# Mutations in a minibinder against a META domain-containing protein

The binder covered a surface of strands and adjoining loops on a META domain-containing protein from Maritimibacter sp., where nonpolar side chains lay alongside polar and charged ones. All structures and binding effects described here were computed, and none was measured in an experiment.

Target sequence: MIRLSLTLAAATLALAACSGPAPVAPGANVLPAAESYQDQVWELELVDGAVFSARPVRATVEFSRNGYAFNGACNSRSGNYVLGSAGMLVMTPGEQTEVACADPADARFFALVDAVTELRVTRAGLSLMTADGREMAFRPYS

Starting binder, 70 residues: MKKIKLSKKQLKKILFYLFPNDEAVENIFDKIDDKGLESLQKQVRLLAERFGKDLEEVMKKAEKYWEENQ

Modelled complex:
Amino acid sequence: MIRLSLTLAAATLALAACSGPAPVAPGANVLPAAESYQDQVWELELVDGAVFSARPVRATVEFSRNGYAFNGACNSRSGNYVLGSAGMLVMTPGEQTEVACADPADARFFALVDAVTELRVTRAGLSLMTADGREMAFRPYS
Amino acid sequence: MKKIKLSKKQLKKILFYLFPNDEAVENIFDKIDDKGLESLQKQVRLLAERFGKDLEEVMKKAEKYWEENQ
């Protein structure tokens, strides 16, 4: 909620909106509950509020207790992760494919993934935030 | 322009300092190769920048934390 922060006096209730480096989400010092994001498939819907692809393309993530798996249009990547306070996220590449892909959505997806530093869980779903503040908003796949 | 490359040992200390789940941190480093260490170093720099942390200061605190928890 960009310019409307001053008109949304109830903004204290909508602390999930993107903002600068300051923590804005309730419980910023608390780890997300495992059941809120683990062991389910998440499909990328929006990047900074805009639809990721006009055509249906695979762009998913799944987290287990110790691992992650990303699936793009052509390629996949899996590995280990660690999650910390304020949603700090580190992921190693572990294993990945490098298939030549005619669909530019594949490279776009993994370029965003490469920059992810933060995981957030909201009522809308799962968000992965990049270092420069881009938001990858995922919804439940199944 | 800083050219200093963080060693595997330094990266491990930083992650133990920043992340409370020791088992998950150990899993990050299990069977990690040179390519994975390069990726991890990049991610640590991005994370420090995003969360407003001075990497050199983080390194000093991580060293102190490591010594206190041996």
């Amino acid at each position: 909620m960009i310019r409307l922060s001053l008109t949304l006096a109830a903004a204290t209730l909508a602390l999930a909106a993107c903002s600068g480096p300051a923590p804005v989400a309730p419980g910023a010092n608390v780890l997300p509950a495992a059941e809120s994001y683990q062991d389910q498939v998440w499909e990328l819907e929006l990047v900074d509020g805009a639809v990721f692809s006009a055509r249906p393309v695979r762009a998913t993530v799944e987290f287990s207790r110790n691992g992650y798996a990303f699936n793009g249009a052509c390629n996949s990547r899996s590995g280990n992760y660690v999650l910390g306070s304020a949603g700090m996220l580190v992921m190693t590449p572990g294993e990945q494919t490098e298939v030549a892909c005619a669909d530019p959505a594949d490279a776009r997806f993994f370029a965003l993934v490469d920059a992810v530093t933060e995981l957030r869980v909201t009522r809308a779903g799962l968000s992965l935030m990049t270092a420069d503040g881009r938001e990858m908003a995922f919804r439940p796949y199944s | 322009m800083k050219k200093i490359k963080l060693s595997k040992k330094q990266l491990k200390k930083i992650l133990f300092y920043l992340f409370p789940n020791d088992e998950a941190v150990e899993n990050i480093f299990d069977k990690i190769d040179d390519k994975g260490l390069e990726s991890l170093q990049k991610q640590v720099r991005l994370l420090a920048e995003r969360f407003g942390k001075d990497l050199e200061e983080v390194m000093k605190k991580a060293e102190k934390y490591w010594e206190e928890n041996q």

In the starting model, binder F19 and I28 lay against the target strand bearing V82, while the binder's third helix reached target M88, P93 and A131.

## The first helix and its flanking loops

L15->Q, in the first helix, was predicted to destabilize the complex severely. L15 had no steady target contact, yet the mutant could not be placed on the target with confidence. The leucine may have supported the binder's own fold, a role ill suited to polar glutamine.

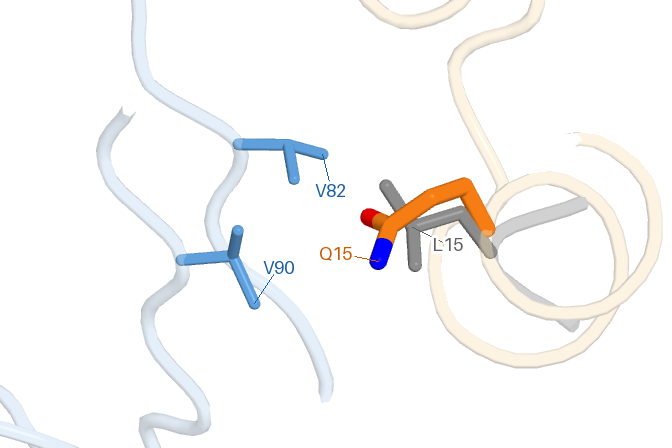
L15->Q near target V82 and V90, with the mutant overlaid on the earlier pose, the old side chain gray, the new one orange and target residues blue. The close-ups each come from a single predicted structure, whose polar contacts are dashed; only those that persist from model to model count as bonds in the text.

The loop mutations L6->F and N21->D gave a mutant expected to be a stronger binder, and it became the running best. Position 6 made no steady contact in either form. N21 had only grazed target V82, whereas D21 formed a salt bridge with target R65. That charge pairing was the likelier cause, although neither mutation was tested alone.

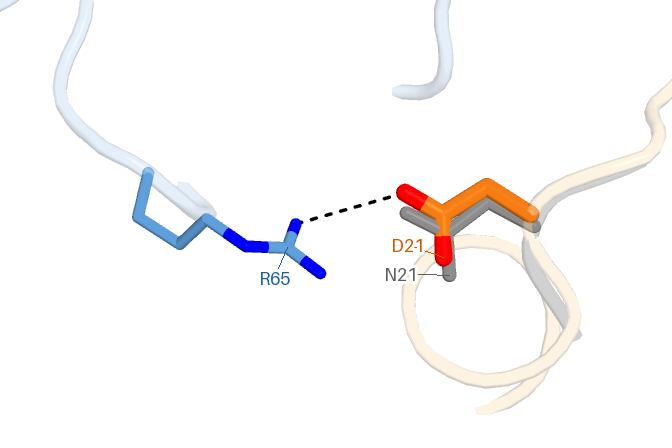
N21->D beside target R65.

## The second and third helices

R50->L, in the third helix, was inferior to the running best by the score. Leucine still rested against target T117 and A131 but could not reproduce arginine's salt bridge with target E118. This loss apparently outweighed any relief from removing a positive charge near target R120.

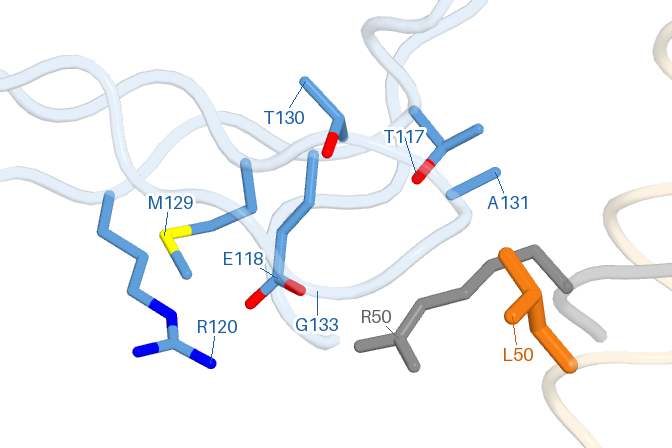
R50->L with target T117, E118, R120 and A131.

Combining L46->F and F51->V in the same helix was predicted to destabilize the complex. F46 kept the contact with target A131 and added T117, while binder R50 lost its packing on both. The short V51 gave up phenylalanine's contacts with target A86, M88 and E118. Either crowding or lost packing could have been responsible.

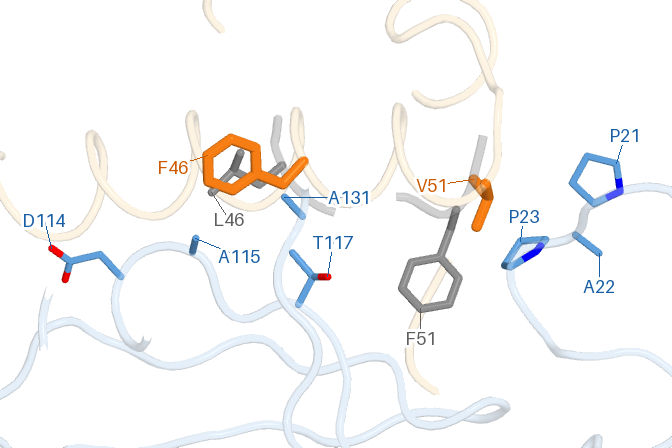
L46->F and F51->V, shown with target residues including T117 and A131.

With V25->F and N27->S in the second helix, the design was expected to be a much weaker binder. N27 had hydrogen-bonded to target N66 and made a backbone hydrogen bond to target N80, whereas serine merely brushed N80. Phenylalanine, like valine, scarcely reached target V82. Binder A24 and I28 lost their packing on target V82 and Y81, respectively, suggesting a disturbance of the helix that could not be assigned to one mutation.

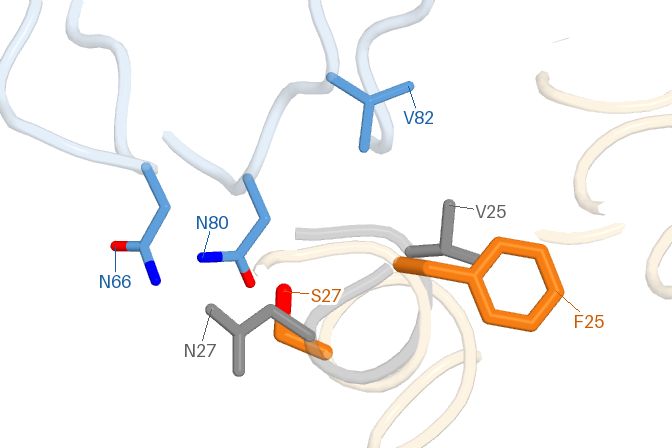
V25->F and N27->S with target N66, N80 and V82.

R50->Y left the score essentially unchanged and was not retained. Tyrosine lay against target T117, E118, T130 and A131, and replaced the salt bridge to E118 with a hydrogen bond. Set beside the leucine result, this suggested that a polar link to E118 mattered more than a positive charge.

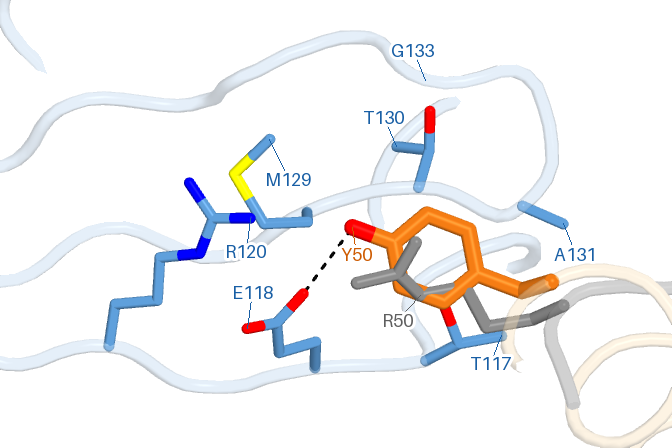
R50->Y with target T117, E118, T130 and A131.

## The central target strands

Together, I28->M, I32->L, K53->L and Y65->H were predicted to stabilize the complex, and all four were carried forward. In the second helix, M28 kept isoleucine's contacts with target N80, Y81, V82 and T92 and extended to V90 and M91. Binder loop positions 32 and 53 and fourth-helix position 65 made little or no contact. Binder L47 gained packing on target V90 and T117, while binder A24 loosened from V82. Methionine's flexible reach plausibly helped, but its effect was not isolated.

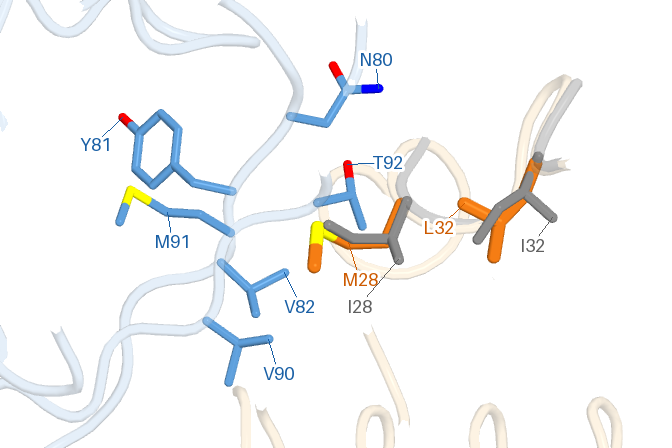
I28->M and I32->L with target N80 to V82 and V90 to T92.

A24->Q, in the second helix, was expected to bind about as well as the running best, which kept alanine. Where alanine had hardly met the target, glutamine lay against target Y81 and V82 and hydrogen-bonded to the backbone of target R65 and L83. The contacts did not explain why this brought no gain.

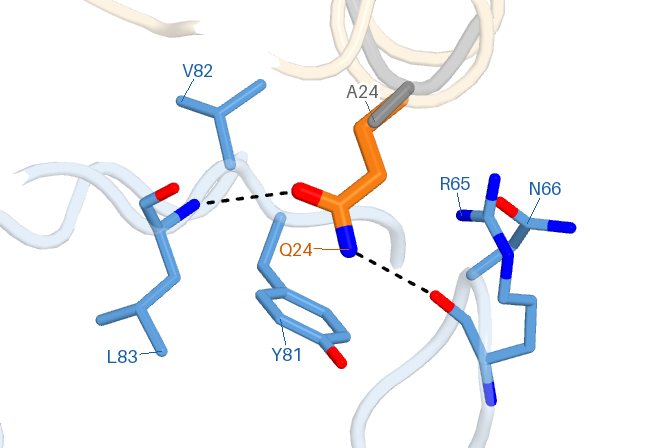
A24->Q with target R65, Y81, V82 and L83.

The third-helix mutation L47->D was about level by the score and was not adopted. Aspartate touched the same target residues as leucine: M88, V90 and T117. A charge is usually costly beside nonpolar groups, so this site may have been partly open to water.

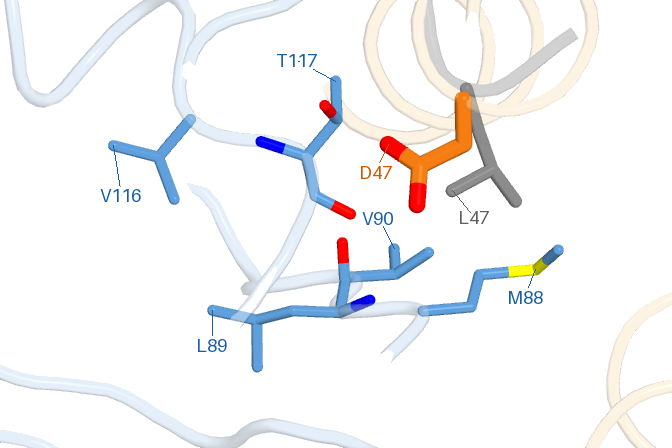
L47->D with target M88, V90 and T117.

Pairing M28->R with Q43->E was predicted to destabilize the complex greatly, and no reliable pose emerged. M28 had occupied a largely nonpolar patch, and third-helix Q43 had hydrogen-bonded to the backbone of target M91 and D114. Burying arginine's charge or losing glutamine's hydrogen-bond donor could each have caused the decline.

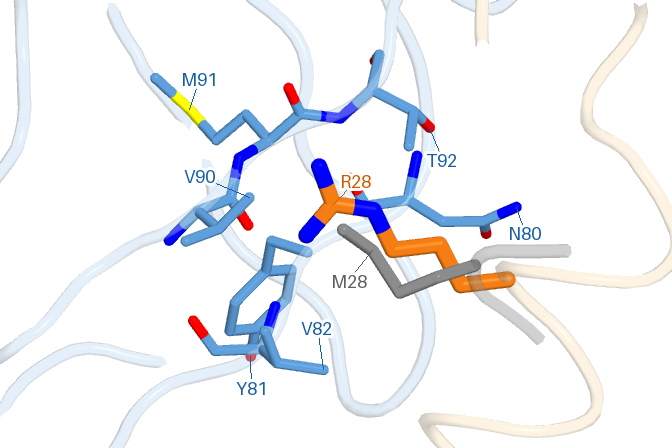
M28->R near target Y81, V82, V90 and M91, with the mutant overlaid on the earlier pose.

The mutant carrying L18->Q, F19->R, M28->F and F51->W was far inferior by the score, and its placement was uncertain. Binder L18, F19 and F51 had all pressed against target M88, while F19 and M28 shared target V82 and V90. Adding polarity and bulk probably disrupted this hydrophobic cluster, although the individual effects could not be separated.

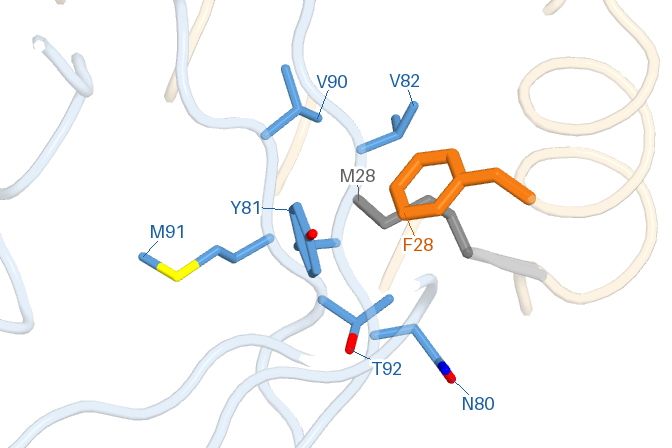
M28->F with target N80 to V82 and V90 to T92.

A24->F, V25->I, S39->L and G52->L together yielded what was expected to be a weaker binder. F24 settled against target R65 and N66, while the other three positions changed little: 25 still grazed target V82, 39 still met target P93, and loop position 52 had no steady partner. Binder N27 lost its backbone hydrogen bond, and binder M28 lost contact with target N80 and Y81. The new ring may have nudged the second helix off the strand.

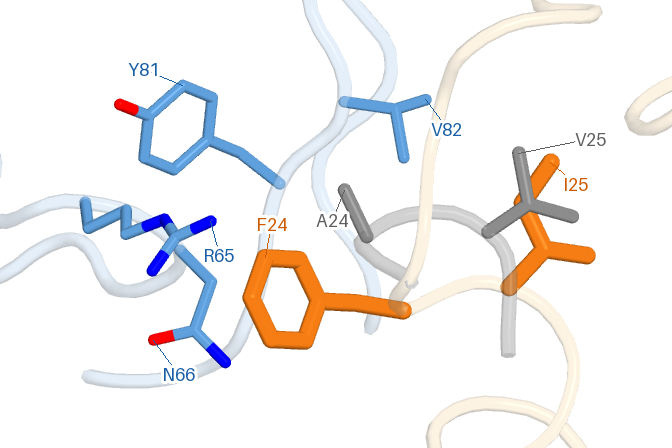
A24->F and V25->I with target R65, N66, Y81 and V82.

F16->H, F29->M, L47->F and the reversion H65->Y were jointly predicted to destabilize the complex sharply. F47 retained target M88 and V90 but lost T117; binder M28 lost target M91, and binder N27 its bond to target N80. Positions 16, 29 and 65 had no steady target contact before or after, so altered packing within the binder may also have contributed.

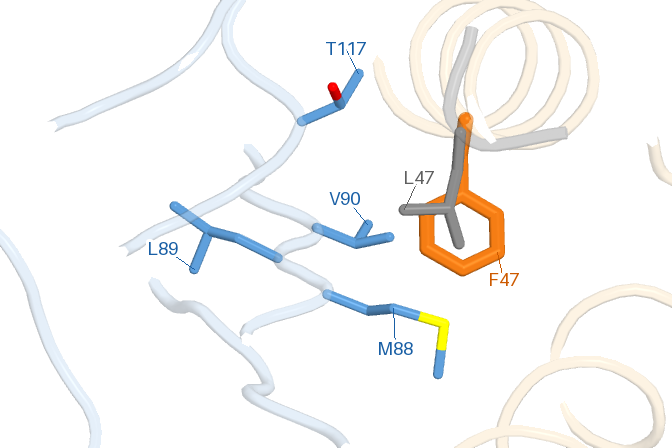
L47->F with target M88, V90 and T117.

## The target's P93 loop and neighboring strands

S39->Y, in the third helix, was superior by the score and entered the running best. Serine had touched only target P93. Tyrosine lay across target T92 and P93 and hydrogen-bonded to target R77 and D114, and binder L32 also gained contact with P93. A ring tipped with a hydroxyl appeared to suit this mix of packing surface and charged partners.

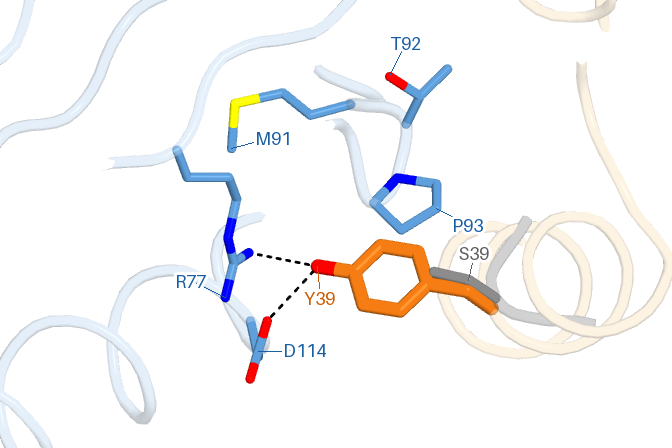
S39->Y with target R77, T92, P93 and D114.

With F19->L and Y39->M, the mutant was expected to be a far weaker binder. In the loop after the first helix, L19 kept target V82, M88 and V90 but lost L83 and G84. M39 retained only target P93, with neither hydrogen bond. The binder shifted, and its D21 and E23 lost their salt bridges to target R65. Removing either ring could have contributed.

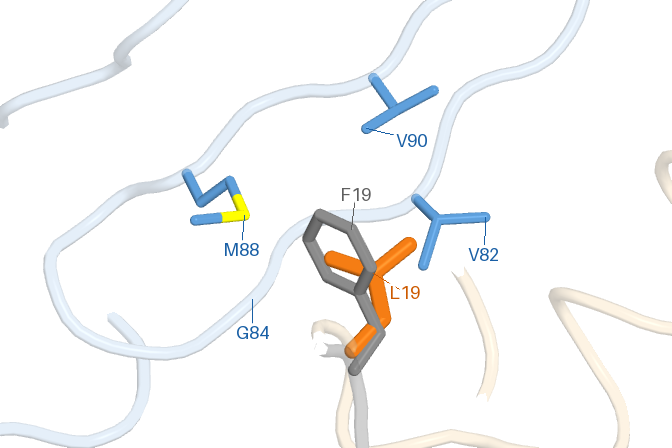
F19->L with target V82, G84, M88 and V90, with the earlier binder overlaid on the new pose.

N27->G was predicted to leave the stability of the complex about the same and was not kept. Glycine only skimmed target N80, and the backbone hydrogen bond disappeared. That bond therefore seemed dispensable here, making it a doubtful explanation for the earlier declines in which it was lost.

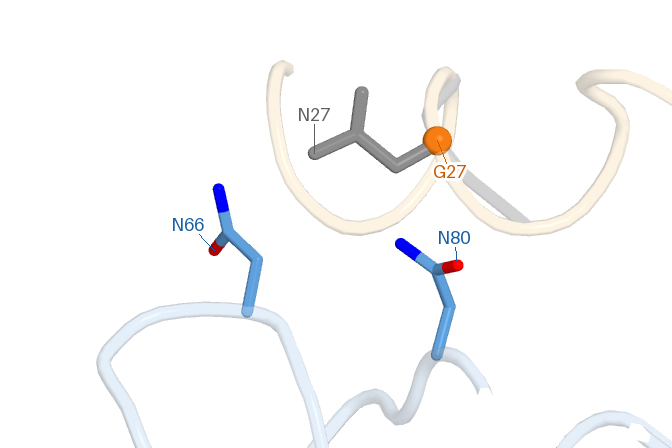
N27->G with target N66 and N80.

## The whole interface

The best design overall carried L6->F, N21->D, I28->M, I32->L, S39->Y, K53->L and Y65->H. It was far superior to the start by the score, and its interface was predicted with confidence.

Final sequence: MKKIKFSKKQLKKILFYLFPDDEAVENMFDKLDDKGLEYLQKQVRLLAERFGLDLEEVMKKAEKHWEENQ

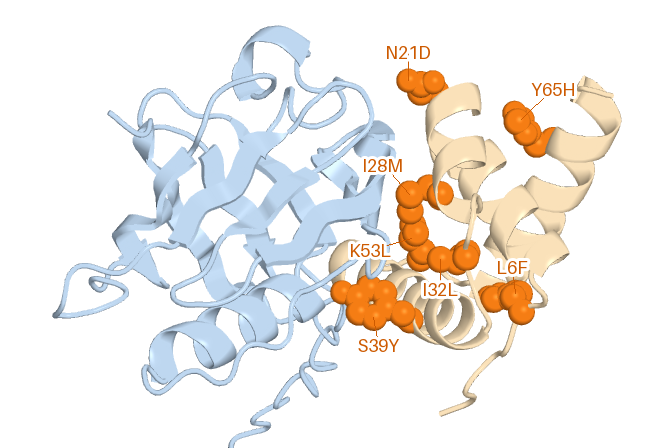
The final complex, with the target pale blue, the binder pale orange and side chains differing from the start as orange spheres.

The predictions favored a hydrophobic center over target V82, M88 and V90, supplied by binder F19 and flexible M28 and flanked by L18 and F51. Around it they favored matched polar groups: an acid at binder position 21, alongside E23, for target R65; tyrosine at 39 for target R77, P93 and D114; glutamine at 43 for the target backbone; and arginine or tyrosine at 50 for target E118. Of these preferences, only those at 39 and 50 rested on single mutations. Binder Q24, G27 and D47 were each tolerated without gain.

The predictions argued against glutamine at binder position 15, despite that position's lack of steady target contact, and against leucine at 50. They also disfavored combinations that put a charge at 19 or 28, removed the rings at 19, 39 or 51, added rings at 24 or 25, or replaced F16 and F29.